Scientist: A lysine juts from a helix of our target, a bacterial histidine kinase/HSP90-like ATPase domain-containing protein, amid several tyrosines and glutamates.

The target sequence is MAEDYSKSVEIEKGKSKTVISTMVESWWKEAAKESETKASPGKIYAIGNYLLEMVKNALGDGKSNGKITATFDDQKIMLVIEDLGNEDKQISLNIGGDYGFKEVIEYADSLEIEAGGKFFEKNRKGFLEETDESELFIGSRMTFVKYVVAPPAEEDEVDFRGRDFGQRM

The starting minibinder is SIEELLEKRKVFLIRGDDSLIVEFVDDDNNSIFVKLDDDDVKKTKKVKDYKEKKELAKKLAIELLKQ

Predicted starting complex, target first:
Amino acid sequence: MAEDYSKSVEIEKGKSKTVISTMVESWWKEAAKESETKASPGKIYAIGNYLLEMVKNALGDGKSNGKITATFDDQKIMLVIEDLGNEDKQISLNIGGDYGFKEVIEYADSLEIEAGGKFFEKNRKGFLEETDESELFIGSRMTFVKYVVAPPAEEDEVDFRGRDFGQRM
Amino acid sequence: SIEELLEKRKVFLIRGDDSLIVEFVDDDNNSIFVKLDDDDVKKTKKVKDYKEKKELAKKLAIELLKQ
Repeated sequence: MAEDYSKSVEIEKGKSKTVISTMVESWWKEAAKESETKASPGKIYAIGNYLLEMVKNALGDGKSNGKITATFDDQKIMLVIEDLGNEDKQISLNIGGDYGFKEVIEYADSLEIEAGGKFFEKNRKGFLEETDESELFIGSRMTFVKYVVAPPAEEDEVDFRGRDFGQRM
Repeated sequence: SIEELLEKRKVFLIRGDDSLIVEFVDDDNNSIFVKLDDDDVKKTKKVKDYKEKKELAKKLAIELLKQ
């Protein structure tokens, strides 16, 4: 009934990167469909691609349980990726080294990360910067927001498997 | 011209395993997506600098749209 839609999935530790990626891709397609979002198929594909990059960054080592929450409303899509950690895991977040993660930072309209007692957020120059303290010492949390424009689909119709000339022609 | 319309848009690269899609976004958050063909994907993989790769992909995407 509410315009907002939310869906979560838990990721069990010990799963391979391939299993995690396949599960998250399937889950994302289902979440987008169930949300009845007005975001264009191209935006949904792009956000899903960056979701996989965030999951790889946070959970790719297979050493902790994780949780992904997607929230859809009429203006934006929000993704929360949680590394739930365990008592023996030394948590680190690869914020600046991965080529694919730099693209996540650029694509996000906002990005916030909590890890190791620190709070990072995307600044106006497009970089992650430590801006505050966090009480999150075990595990990590990434919050990614991308705004969508309603009704976006009429101008963004695209064939993901071929060249896209769109309705702008 | 298509070139004039697209030159001022934000550009994002959306990478798959063997694919590259270029997204052009205007100030109103309207997007055009262009999937590069296999030969062009290979050309972009040869460029290691991200900024240069992005500019090459943008140019290739615009050329595809002009057809």

How do they meet?

Colleague: The binder lays its strands against the target's helices around that lysine, Lys43, while its third helix reaches target Tyr99, Glu103 and Glu106. Every structure and outcome here is a computed prediction, with no laboratory measurement behind it.

Scientist: What happens with Ile14 to Phe and Ile21 to Val, on the binder's first and second strands?

Colleague: Predicted binding is weaker, so the start remains the running best. Ile14 rests against target Tyr45, Ala46 and Asn49, and Ile21 also meets Tyr45. A bulky ring beside a shortened neighbour may fit that surface poorly, but the new contacts are uncertain.

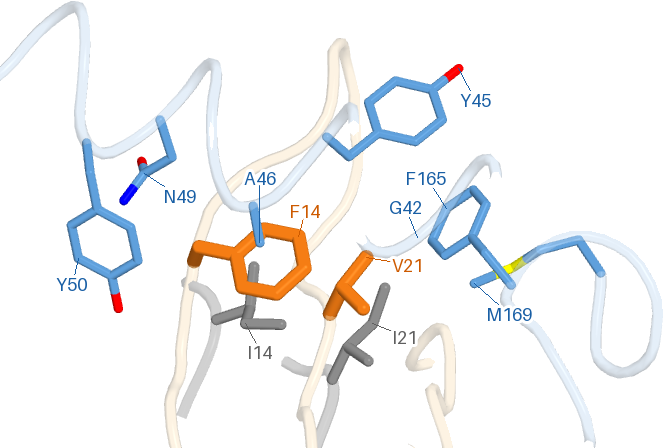
Ile14 to Phe and Ile21 to Val, with old side chains gray, new ones orange, and target residues including Tyr45, Ala46 and Asn49 blue. The close-ups each come from a single predicted structure, whose polar contacts are dashed; a bond that most other predictions lack is treated as absent in the text.

Scientist: And Glu23 to Phe on the second strand, with Lys66 to Arg on the third helix?

Colleague: That design is predicted to bind far more weakly and has no reliable placement. Glu23 forms a salt bridge with target Lys43 and a hydrogen bond with target Tyr107, and a phenyl ring can supply neither. Lys66 has no lasting target contact, making Glu23 the likelier loss.

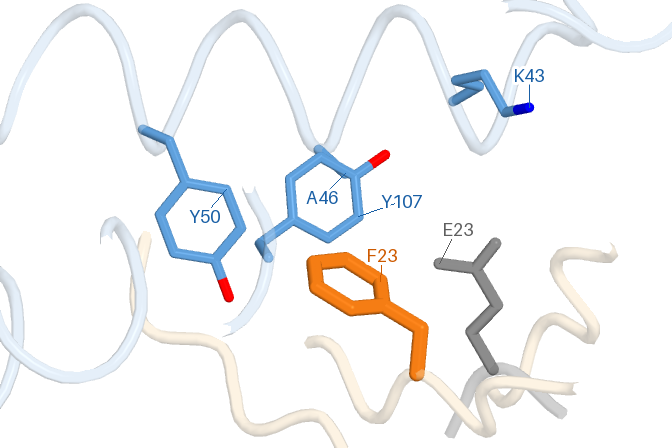
Glu23 to Phe, near target Lys43 and Tyr107.

Scientist: What about Phe33 to Leu on the third strand and Lys54 to Ile on the third helix?

Colleague: The modelled interaction gets much weaker. Phe33 lies against target Gly42 and Lys43, where glycine's missing side chain plausibly leaves room for a flat ring. Lys54 pairs with target Glu106. Both ring and charge disappear, and where the binder then sits is unclear.

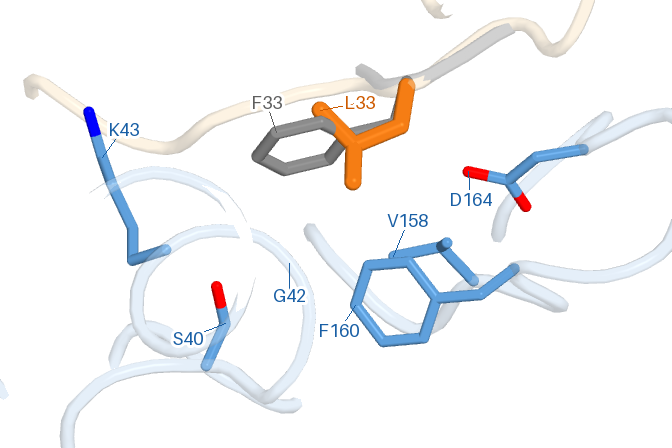
Phe33 to Leu, overlaid on the earlier pose beside target Gly42 and Lys43.

Scientist: How do Ser31 to Pro on the third strand and Leu65 to Thr on the third helix fare?

Colleague: They are predicted to be very harmful, leaving no dependable pose. Ser31 hydrogen-bonds to target Lys43, whereas Leu65 makes no steady contact. Proline removes the hydroxyl and may distort the strand, though threonine could also unsettle the helix.

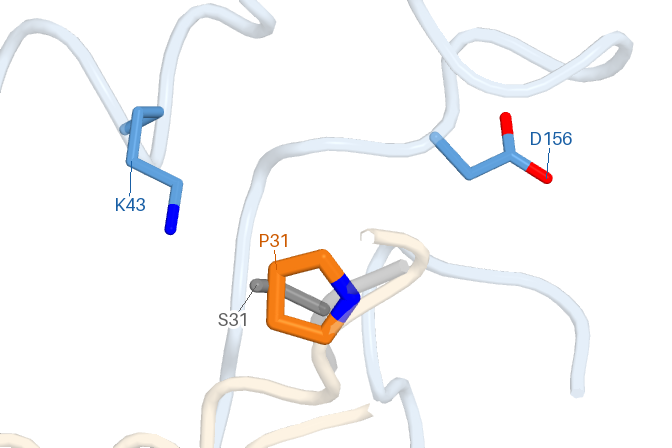
Ser31 to Pro, with target Lys43 and Asp156.

Scientist: Suppose we take Arg9 to Ile in a loop and Val25 to Glu on the second strand?

Colleague: This is predicted to bind more tightly, and both substitutions enter the running best. Val25 only grazes target Lys43. In a shifted pose, Glu25 forms salt bridges with target Lys43 and Lys146, though it also nears the like charge of target Asp109. Position 9 has no steady contact either way, so the new charge pairing is the likelier explanation.

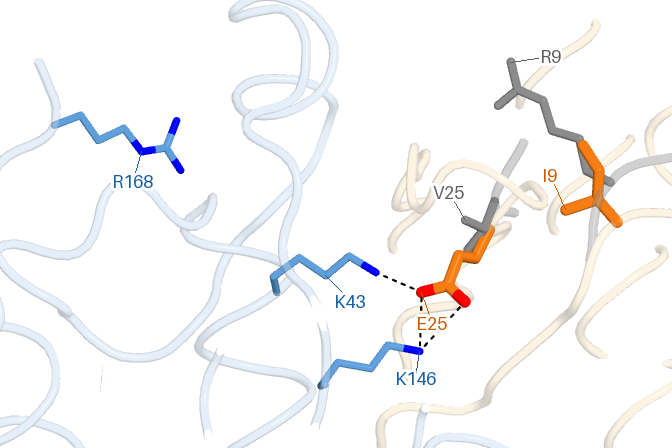
Val25 to Glu and Arg9 to Ile, with target Lys43, Lys146 and Arg168.

Scientist: From there, what do Phe12 to Leu on the first strand and Tyr50 to Glu on the binder's third helix do?

Colleague: They are predicted to impair binding severely, with no trustworthy pose. Phe12 presses against target Glu106 and Tyr107. Binder Tyr50 lies against target Tyr99 and Glu103, hydrogen-bonding to the latter. Both rings are lost, and the new glutamate may be repelled by Glu103.

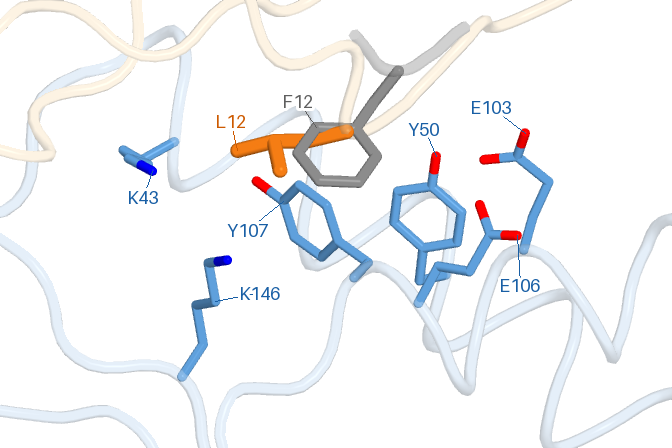
Phe12 to Leu, superimposed on the earlier pose near target Glu106 and Tyr107.

Scientist: And Ile14 to Pro, with Gly16 to Val in the following loop?

Colleague: Predicted binding is far weaker, and the arrangement is unresolved. Proline may disrupt the strand that holds Ile14 against target Tyr45, Ala46 and Asn49. Gly16 merely brushes Tyr45, but valine could restrict the loop's shape.

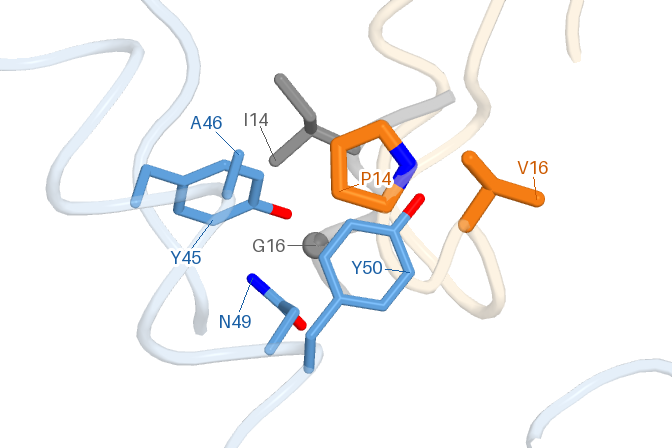
Ile14 to Pro and Gly16 to Val, beside target Tyr45, Ala46 and Asn49.

Scientist: What of Asp28 to Leu in a loop and Asn29 to Val on the third strand?

Colleague: The modelled interaction weakens sharply. Asp28 skims target Val149, and Asn29 leans on target Tyr147. Those modest contacts don't explain so large an effect, and no clear pose emerges. Aspartate and asparagine often suit tight turns, so the binder's own shape may suffer.

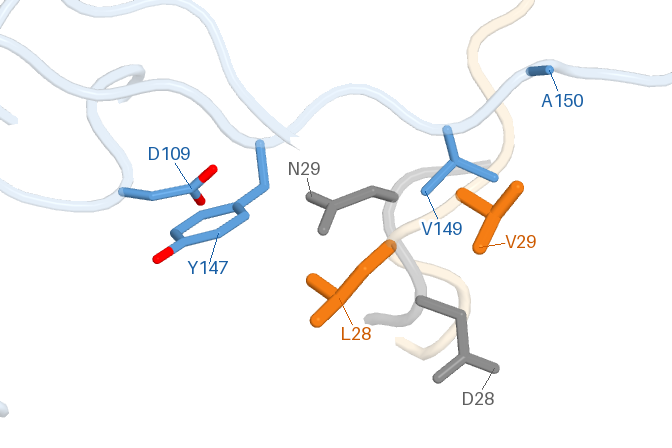
Asp28 to Leu and Asn29 to Val, overlaid on the earlier pose near target Tyr147 and Val149.

Scientist: How about Ile14 to Ser, with Lys35 to Tyr on the third strand?

Colleague: The pair is predicted to be very harmful, and the binder cannot be placed reliably. Small, polar serine probably covers target Tyr45 and Ala46 less well than isoleucine. Lys35 only lightly meets target Asp159 and Arg161, but its replacement may contribute.

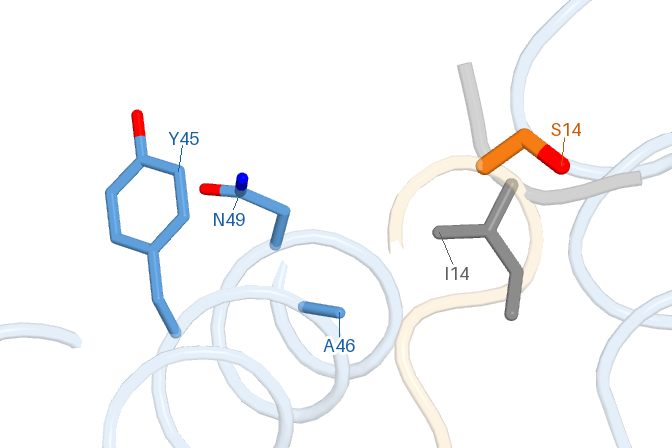
Ile14 to Ser, with target Tyr45, Ala46 and Asn49.

Scientist: What follows from Arg15 to Met on the first strand and Glu23 to Lys?

Colleague: Much weaker predicted binding, with no settled pose. Arg15 hydrogen-bonds to target Asn49 through its backbone, which methionine could in principle preserve. Reversing the charge at position 23 looks more damaging, since it would turn attraction to target Lys43 into repulsion.

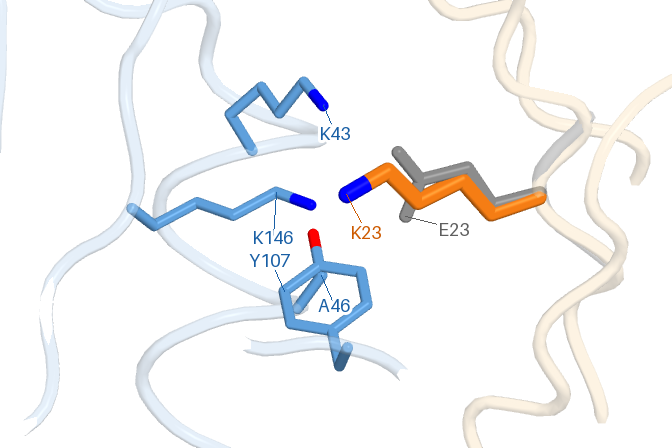
Glu23 to Lys, laid over the earlier pose near target Lys43, Tyr107 and Lys146.

Scientist: And Leu13 to Gln on the first strand, with binder Tyr50 to Met?

Colleague: That design is predicted to bind far more weakly, and its contacts are uncertain. Leu13 makes a backbone hydrogen bond to the target's own Tyr50, which glutamine needn't abolish. Methionine lacks the ring and hydroxyl that binder Tyr50 offers target Tyr99 and Glu103. Losing those could explain the earlier glutamate result too, though neither design isolates this position.

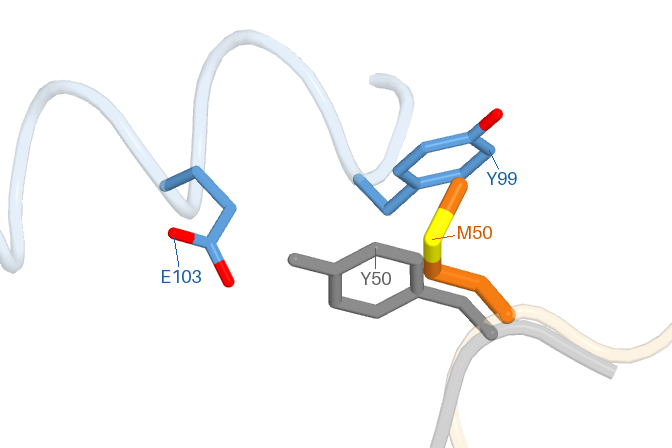
Binder Tyr50 to Met, superimposed on the earlier pose beside target Tyr99 and Glu103.

Scientist: What do Phe12 to Val and Glu25 to Asn give?

Colleague: A far weaker modelled interaction, without a convincing placement. Valine probably cannot span target Glu106 and Tyr107 as the ring does, and neutral asparagine cannot keep the salt bridges to target Lys43 and Lys146.

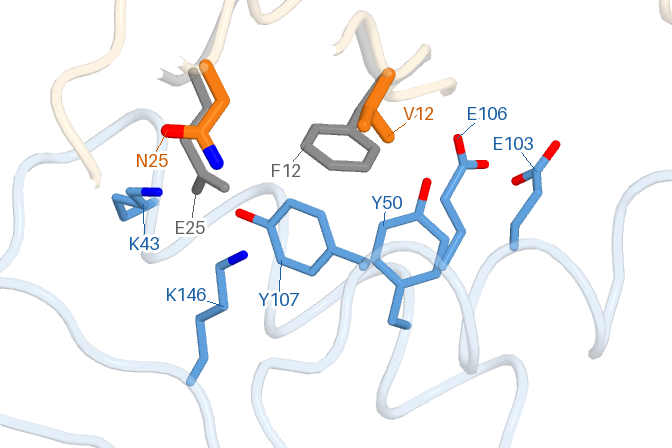
Phe12 to Val and Glu25 to Asn, with target Lys43, Glu106, Tyr107 and Lys146.

Scientist: Then Ile21 to Phe together with Phe33 to Leu?

Colleague: They are predicted to impair binding greatly, leaving the pose in doubt. Phenylalanine may crowd target Tyr45 where Ile21 fits, while leucine again removes the ring over target Gly42 and Lys43. Either could be responsible.

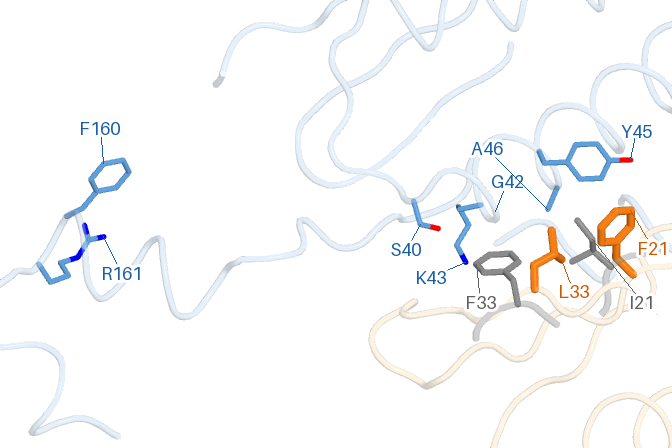
Ile21 to Phe and Phe33 to Leu, near target Gly42, Lys43 and Tyr45.

Scientist: How do Glu25 to Asp and Phe33 to Tyr compare with the running best?

Colleague: Predicted binding is weaker. Aspartate keeps the charge but loses the salt bridges to target Lys43 and Lys146, presumably for lack of reach. The pose shifts: Tyr33 sits against target Tyr45 instead of Gly42 and Lys43, and binder Ser31 loses its hydrogen bond to Lys43. Binder Leu13 gains a backbone hydrogen bond to target Glu103, Arg15 a salt bridge to target Glu53, and Ile21 contact with target Ala46. These apparently don't make up for the losses around the lysines.

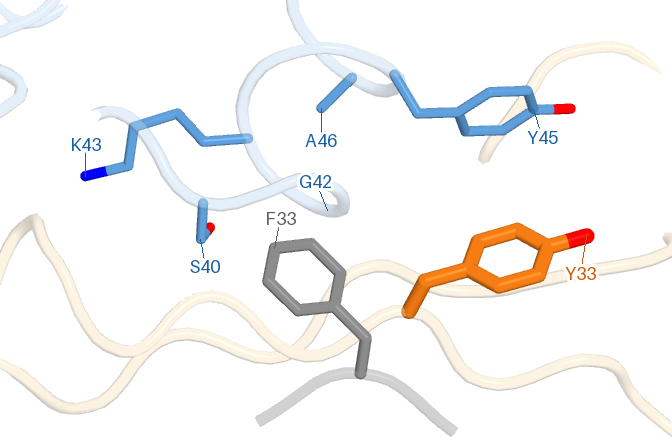
Phe33 to Tyr, with target Gly42, Lys43 and Tyr45.

Scientist: What about Ile9 to Arg and Ile14 to Leu?

Colleague: The modelled interaction gets stronger, and this becomes the running best. Leu14 keeps contact with target Tyr45 and Ala46 but meets target Tyr50 in place of Asn49. Leucine branches farther from the backbone than isoleucine, which may suit the space between those tyrosines. Binder Asn29 gains a backbone hydrogen bond to target Lys43, and Glu25 no longer sits close to target Asp109. The restored Arg9 has no steady contact, so leucine is the likelier cause, though the two change together.

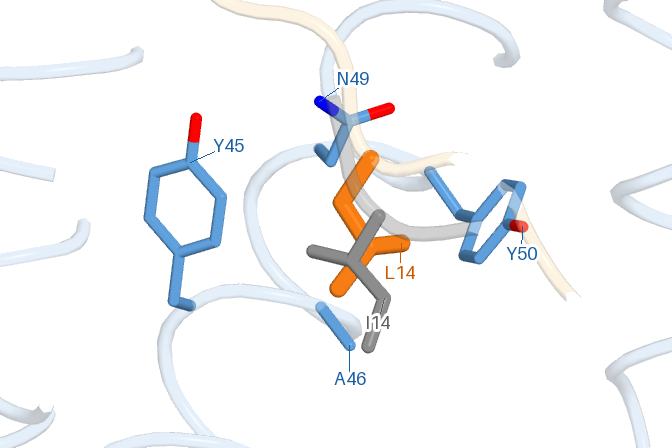
Ile14 to Leu, among target Tyr45, Ala46, Asn49 and Tyr50.

Scientist: On that design, what do Leu13 to His and Lys35 to Tyr do?

Colleague: They are predicted to be very harmful. Position 13 just grazes target Tyr50 and Glu103 before and after. Lys35 rests against target Asp164, whereas Tyr35 meets target Phe165, the pose shifts, and binder Asn29 gains packing against target Tyr147. Losing a positive charge near an aspartate may matter, but the contacts don't explain the size of the drop.

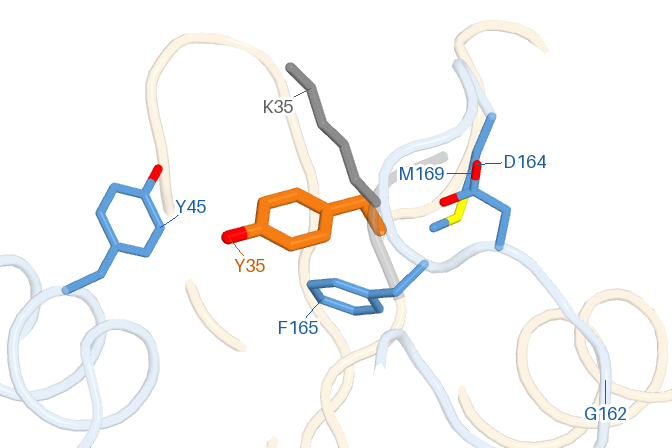
Lys35 to Tyr, near target Asp164 and Phe165.

Scientist: And Phe12 to Val, with Ser19 to Asp in a loop?

Colleague: That is predicted to bind much more weakly, with no dependable pose. Ser19 scarcely reaches target Tyr45, while Phe12 covers target Glu106 and Tyr107. Every design that shrinks Phe12 fares badly, suggesting the ring matters, although each carries a second substitution.

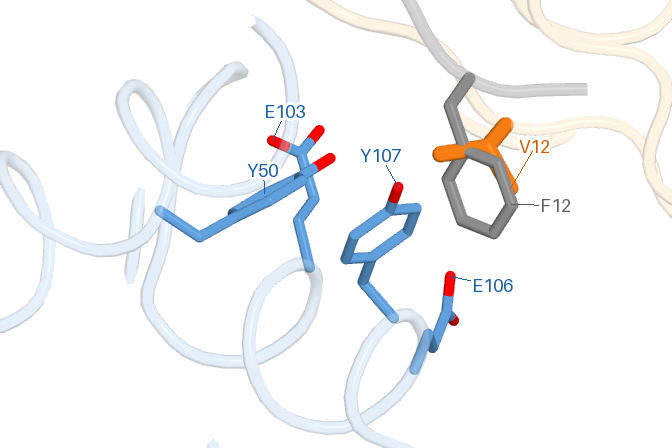
Phe12 to Val, beside target Glu106 and Tyr107.

Scientist: Which design is best overall?

Colleague: The one that differs from the start by Ile14 to Leu and Val25 to Glu, with position 9 back to arginine. It is predicted to bind far more tightly than the start, and its interface is modelled with confidence.

Its sequence is SIEELLEKRKVFLLRGDDSLIVEFEDDDNNSIFVKLDDDDVKKTKKVKDYKEKKELAKKLAIELLKQ

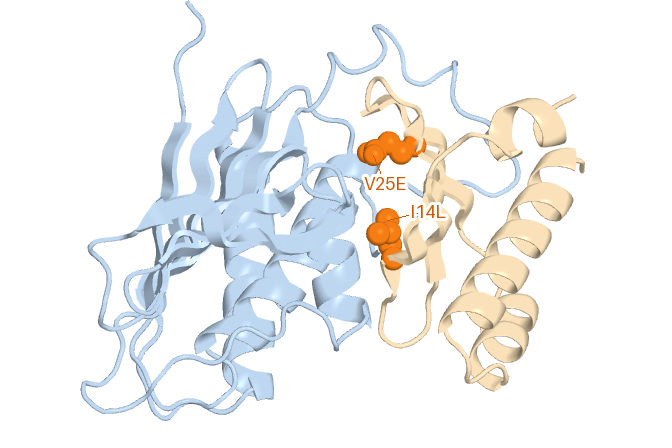
The whole final complex, with the target pale blue, the binder pale orange and side chains that differ from the start as orange spheres.

Scientist: So what does this target want from a binder?

Colleague: The predictions favor surrounding target Lys43 with acidic and polar partners: binder Glu23, Ser31, the Asn29 backbone, and a glutamate at 25 long enough to reach target Lys146 as well. They favor medium-sized aliphatic side chains against target Tyr45, namely Leu14 and Ile21. They also favor keeping the binder's aromatic rings, with Phe12 on target Glu106 and Tyr107, Phe33 on target Gly42 and Lys43, and Tyr50 on target Tyr99 and Glu103, where binder Lys54 adds a salt bridge to the glutamate.

Since the substitutions come in pairs, these individual preferences are inferences. On that footing, the predictions argue against removing those rings, putting proline in the strands, making positions 28 and 29 hydrophobic, swapping Lys35 for tyrosine, or shortening, neutralizing or reversing the acids that face the target's lysines.